Scientist: The target is poly [ADP-ribose] polymerase from Cucujiformia, possibly just one domain: MLIQEVSYILPKHWDPMNLNFQQYKLTNLPHYSSEYHRVFDLMNVGIYYNCIQGIYRVQNPTLFSKFRLKMYDFEQKGPYNILSLYHDTARENVISIAKYNFDWRYGERFMFGPGVYFSTSPQLANKHSSKTNGTFRSMFIAEVLTQNVQQVEGNVFLPDYGFDTVQCHNGETFVKYFDGEYFPSYVVDYISL

The starting minibinder is: MTEEQEIKLLHLSIIRQNVRNIYNQQNDSNQSMLQILKEWLKEAKKEKDKESAKKYIEHVKIKIEIGKEFMDAADKEFDAIEKEIKK

A model of the two together, with the target as the first chain:
Amino acid sequence: MLIQEVSYILPKHWDPMNLNFQQYKLTNLPHYSSEYHRVFDLMNVGIYYNCIQGIYRVQNPTLFSKFRLKMYDFEQKGPYNILSLYHDTARENVISIAKYNFDWRYGERFMFGPGVYFSTSPQLANKHSSKTNGTFRSMFIAEVLTQNVQQVEGNVFLPDYGFDTVQCHNGETFVKYFDGEYFPSYVVDYISL
Amino acid sequence: MTEEQEIKLLHLSIIRQNVRNIYNQQNDSNQSMLQILKEWLKEAKKEKDKESAKKYIEHVKIKIEIGKEFMDAADKEFDAIEKEIKK
């Protein structure tokens, strides 16, 4: 019942869900909403000129409850951060991520080991994305928990024991290795030029 | 069995399967990580890397056990709810 006891503290701005049938919901944000504009502005940083086709809020009570439990665990250990970071992927992967979260096994790069890779900007996430992902892309904006971050410059398999996160590429990339330490908050469908 | 009971049992089975699917995905990921860590331990040359691999292997084993205990507890709760619906 621990997950059930915290799941009632879902974000108040979420659209209603039929929890009897819906494991997840992708809520299409209206163009006129302030939430749409906030997410749009996050995508449109600097000189990035991709065509945005839609912005969706990911609503998954089970994944969010696990994320909240991990936040509580970090809080008991001391100060921690919640970062908004970017993960670019092929359009066909959106449903799997919305249902089951990011999965390190589906990554194509292991320079920093078997983890989920997040970029500090959508432009960097697009650049690091595999060319096999095609031109129809989906950018996730994820909430990512960090507490003990190890800075690295070369290849590593896993962080030194005690670190939850690796930061690499001159600070541009965060790598996470353990479930529940990230949540796929938004997904933006776009065309990569 | 009443129609109301049948609808409640259908809803329960959907929720139960969704929880199981998420557990299976996370357990499969942890089992894969455990295998990779065991191979890394066998091939590691530096003592620092061997020590890290051993600690991570133990950490992942604990996560697998906790996940199973959570799923077993959830299954007991689902069984209890099912029994109550069938009354």

Colleague: All structures and mutation effects here are inferred from computational predictions, not measured.

Scientist: In the binder's first helix, Q26 rests against target K66, and D28 grazes target R105. Assess whether Q26A with D28L damages binding.

Colleague: It does; predicted binding suffers greatly. No reliable pose emerges, so contacts can't explain why. The starting design remains the incumbent.

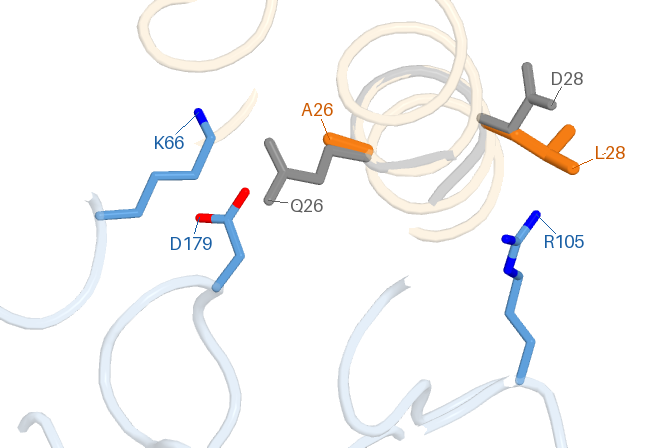
Q26A and D28L overlaid on the earlier pose, with old side chains gray, new ones orange, and target K66, R105 and D179 blue. These views use one predicted model apiece and draw its polar contacts as dashes; the text goes by what most predictions agree on, which may be fewer bonds.

Scientist: Binder M33, in helix 1, contacts target W104 and P114, while I66, in helix 2, has no steady partner. Does M33F with I66R sacrifice binding strength?

Colleague: No, predicted strength improves greatly, making this the incumbent. The pose shifts, and F33 meets target L158 and F178. Phenylalanine plausibly suits that hydrophobic patch, but R66, though it lacks steady contacts, may contribute.

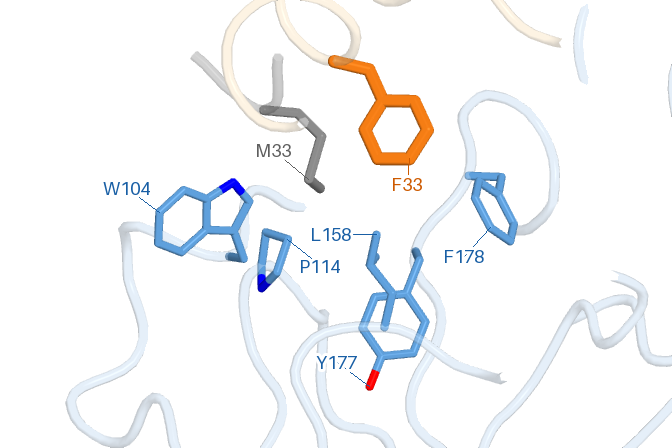
M33F with target W104, P114, L158, Y177 and F178.

Scientist: Next, F33Y alters that ring, and I36L changes a helix 1 residue touching target W104, P114 and F157. Predict the consequence for engagement.

Colleague: Probably much weaker engagement. L36 keeps those partners, but the pose shifts and Y33 trades target L158 and F178 for W104 and P114. The hydrophobic patch may accommodate a hydroxyl poorly.

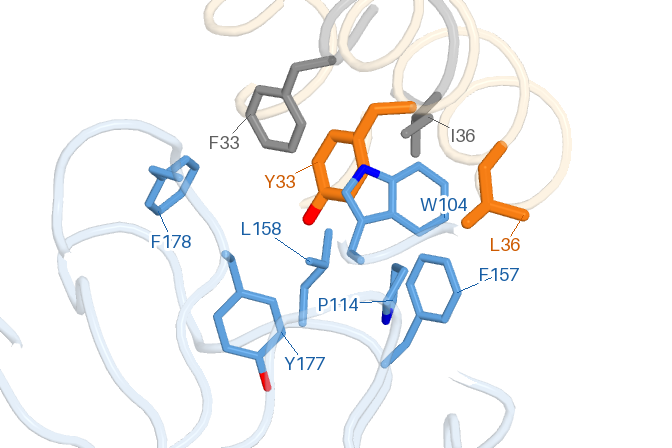
F33Y and I36L with target W104, P114, F157, L158 and F178.

Scientist: In helix 1, binder I14 touches target L19, and I15 touches target Q4 and Y8. Is I14L with I15T deleterious?

Colleague: Yes, it's predicted to be deleterious. L14 only brushes target N20, while T15 hydrogen-bonds to target Y8. That bond may not repay the lost hydrophobic packing.

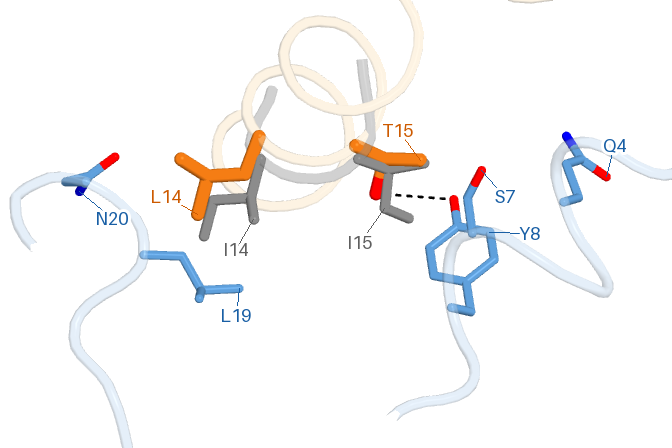
I14L and I15T with target Q4, Y8, L19 and N20.

Scientist: I15F replaces the same isoleucine, and S52Y changes a helix 2 serine skimming target P159 and Y161. Assess whether they damage binding.

Colleague: They do; modelled binding suffers badly. Either ring might be too bulky, but there's no trustworthy pose to show it.

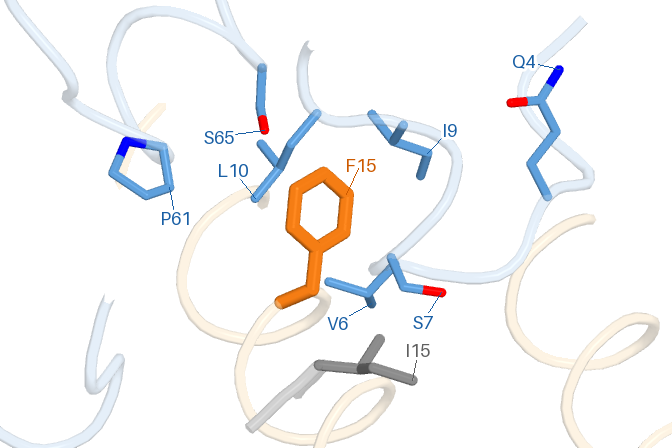
I15F with target Q4, V6, S7, P61 and S65.

Scientist: Binder I22, in helix 1, lies against target S65, K66 and L69. H59, in helix 2, hydrogen-bonds to target Y161. Does I22L with H59Y sacrifice strength?

Colleague: Yes, much predicted strength is lost. The binder shifts, with L22 on target T62 and Y59 bonding to target K70 and touching F178. Either altered shape could disfavor the previous fit.

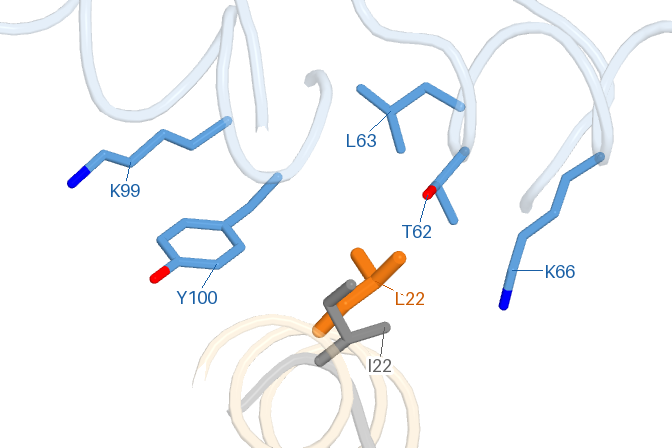
I22L, with the earlier binder overlaid on the new pose, beside target T62, K66 and Y100.

Scientist: Binder Q25, in helix 1, hydrogen-bonds to target K66, and I15 still touches target Q4 and Y8. Predict the consequence of I15Q with Q25K.

Colleague: Probably far weaker engagement, with no dependable pose. Repulsion from target K66 and lost hydrophobic packing are only guesses.

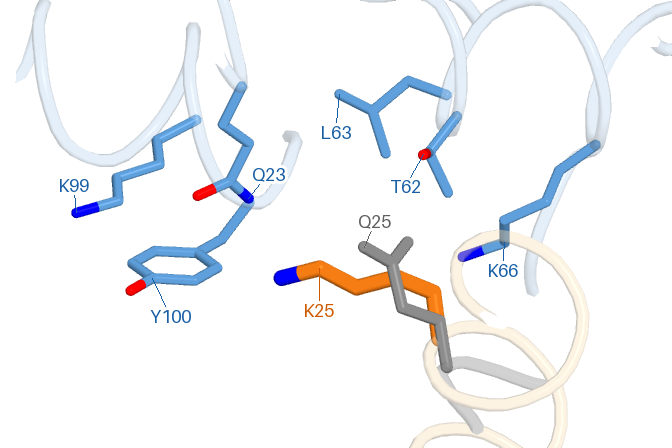
Q25K overlaid on the earlier pose, with target T62, K66, K99 and Y100.

Scientist: Q25S shortens that partner of target K66, and I36V trims the residue on target W104, P114 and F157. Is the pair deleterious?

Colleague: No, it's predicted to be advantageous and becomes the incumbent. S25 retains the hydrogen bond, and V36 keeps target P114 and F157. Binder S29 gains a bond to target D179, and binder E77 reaches target I3, although some helix 1 contacts disappear. Smaller side chains may let the helices settle better.

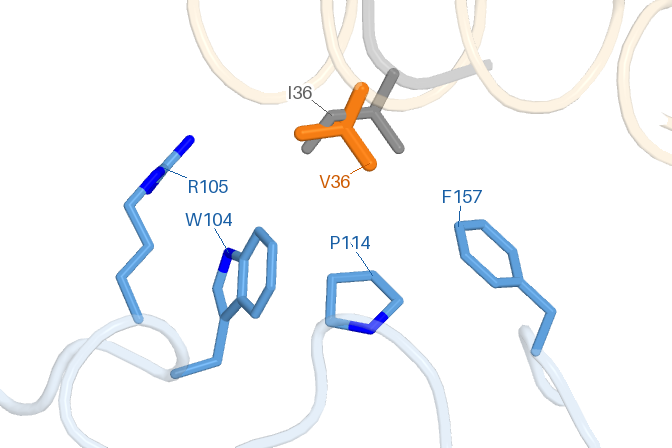
I36V with target W104, R105, P114 and F157.

Scientist: Binder N18, in helix 1, now grazes target L19, and S52 has no steady partner. Assess whether N18H with S52N damages binding.

Colleague: It doesn't; predicted binding improves, and both mutations carry forward. H18 rests on target P61 and hydrogen-bonds to S65. N52 bonds to the target backbone at P159 and Y161 and touches D160. Both seem to put underused positions to work, though their contributions can't be separated.

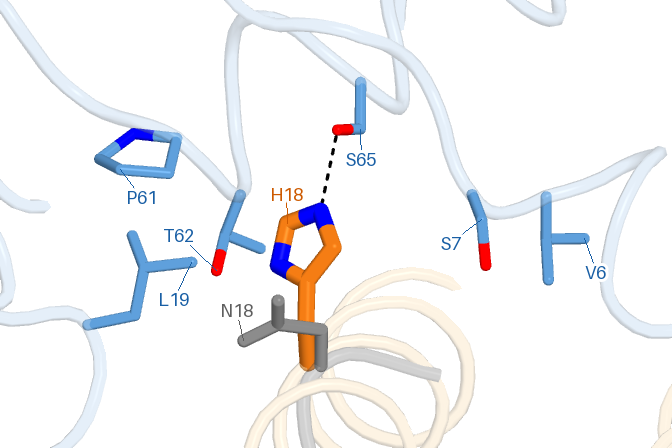
N18H with target L19, P61, T62 and S65.

Scientist: In helix 2, binder K48 forms a salt bridge with target D160, and E77 touches target I3. Does K48R with E77Q sacrifice strength?

Colleague: No, computed strength is roughly preserved, and the incumbent stays. Arginine's positive charge maintains the bridge. Binder Q77, F70 and F78 lose contact with target L2 or I3, suggesting those contacts matter little.

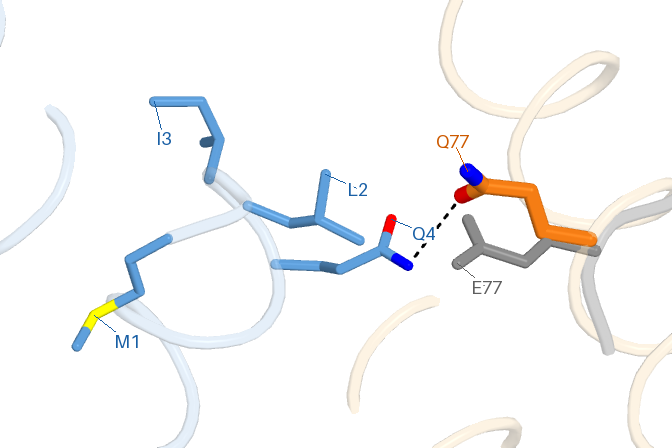
E77Q with target M1, L2, I3 and Q4.

Scientist: Binder Q26 leans on target K66, and F33 on target L158 and F178. Predict the consequence of Q26D with F33R.

Colleague: Probably weaker engagement. D26 sits near target D179, where like charges may repel. R33 touches target W104, Y177 and F178 and bonds to the backbone of P114 and Y177, but leaves L158. Placing charge among those rings may also cost something.

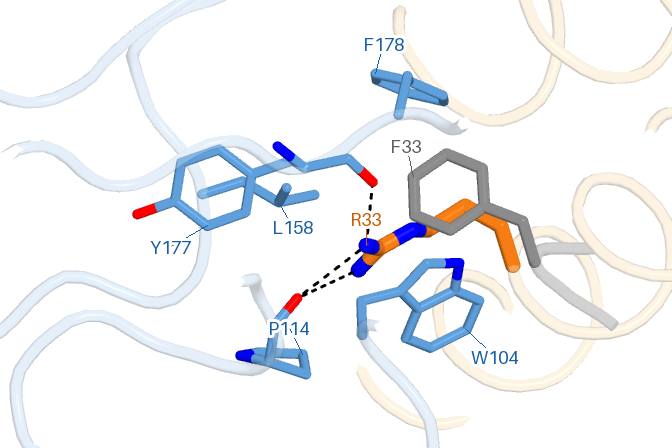
F33R with target W104, P114, L158, Y177 and F178.

Scientist: Binder I14 touches target L19, while A73, in helix 2, has no steady contact. Is I14L with A73G deleterious?

Colleague: No, it's predicted to be about neutral, so the incumbent stands. L14 skims target N20, and G73 finds no partner. This points to I15T as the earlier liability, although the surrounding sequence differs.

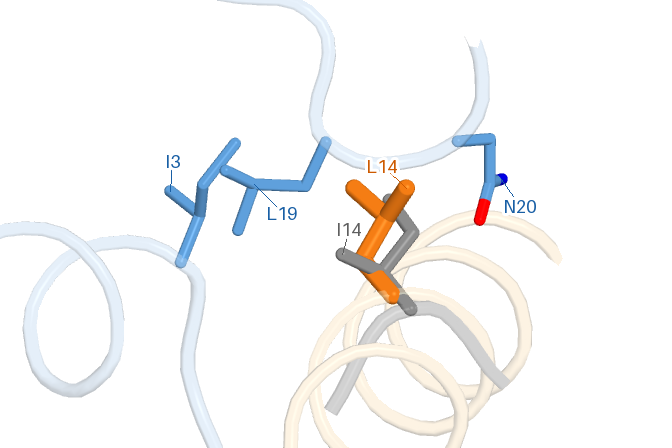
I14L with target I3, L19 and N20.

Scientist: Q26V and E77F change the binder residues touching target K66 and I3, respectively. Assess whether they damage binding.

Colleague: They do; predicted binding suffers. V26 still touches target K66, but F77 has no steady partner, and binder S29 loses its bond to target D179. Beta-branched valine may suit this helical position poorly, though neither mutation is isolated.

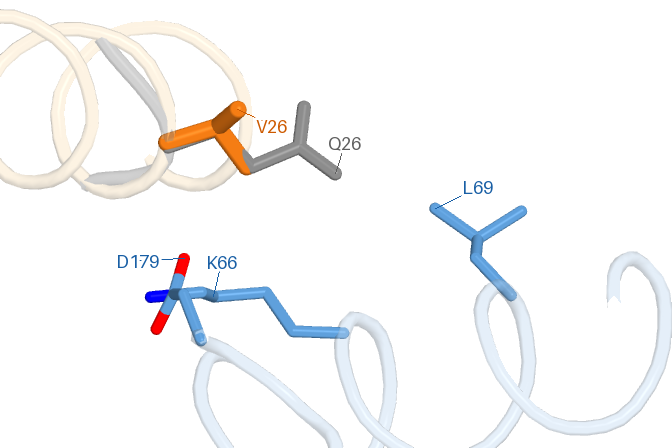
Q26V with target K66, L69 and D179.

Scientist: In helix 1, binder S29 and S32 hydrogen-bond to target D179 and R105, respectively. Does S29A with S32N sacrifice strength?

Colleague: No, expected strength is about the same, and the incumbent remains. A29 still touches target D179, while N32 has no steady contact. Both hydrogen bonds look dispensable, perhaps because water can replace them.

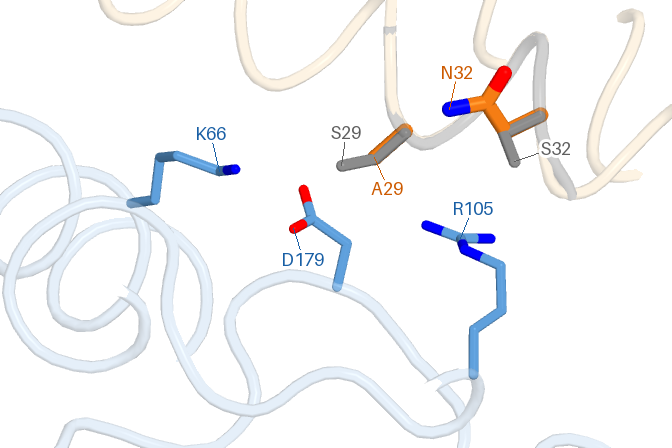
S29A and S32N with target K66, R105 and D179.

Scientist: Binder S25 bonds to target K66, and E77 rests on target I3. Predict the consequence of S25L with E77D.

Colleague: Probably far weaker engagement. L25 merely brushes target T62, K66 and D179, and D77 loses its partner. Since E77Q sheds that contact without evident cost, the likelier cause is leucine, whose side chain cannot hydrogen-bond.

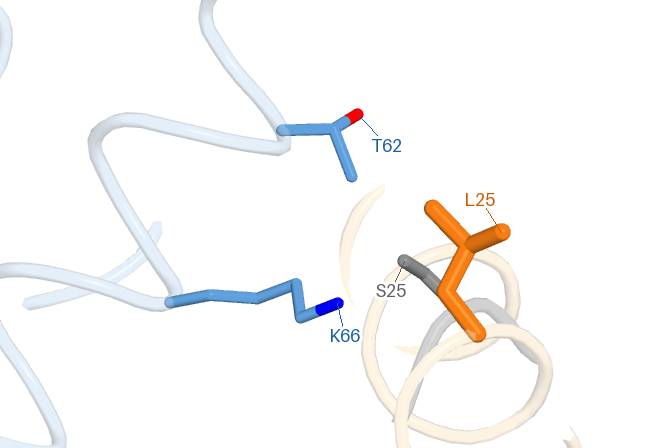
S25L with target T62 and K66.

Scientist: Which design is best overall?

Colleague: The incumbent carrying N18H, Q25S, M33F, I36V, S52N and I66R, predicted to bind far better than the start: MTEEQEIKLLHLSIIRQHVRNIYNSQNDSNQSFLQVLKEWLKEAKKEKDKENAKKYIEHVKIKIERGKEFMDAADKEFDAIEKEIKK

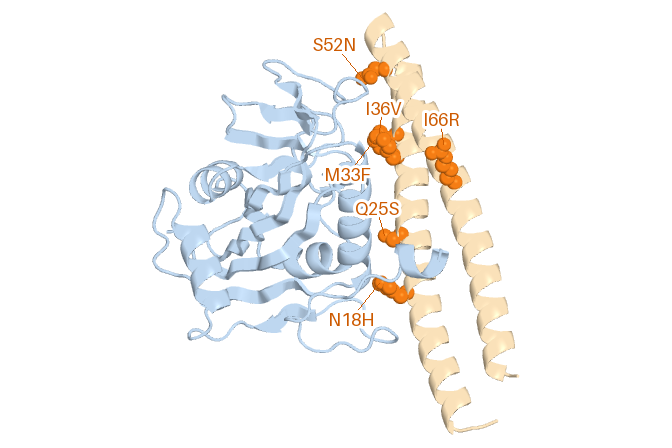
The final complex, with the target pale blue, the binder pale orange and mutated side chains as orange spheres.

Scientist: What does this target want from a binder?

Colleague: The predictions favor a hydrophobic center, with binder F33, V36, W40 and Y56 covering target P114, F157, L158 and F178. Around it they favor polar partners: H18 for target S65, a small hydrogen-bonding residue at 25 for target K66, a positive charge at 48 for target D160, and N52 and H59 for the target loop around Y161.

They also favor keeping binder I15, I22 and Q26, and avoiding tyrosine or arginine at 33, lysine or leucine at 25, and negative charge near target D179. Because the mutations come in pairs, each single-position preference remains an inference.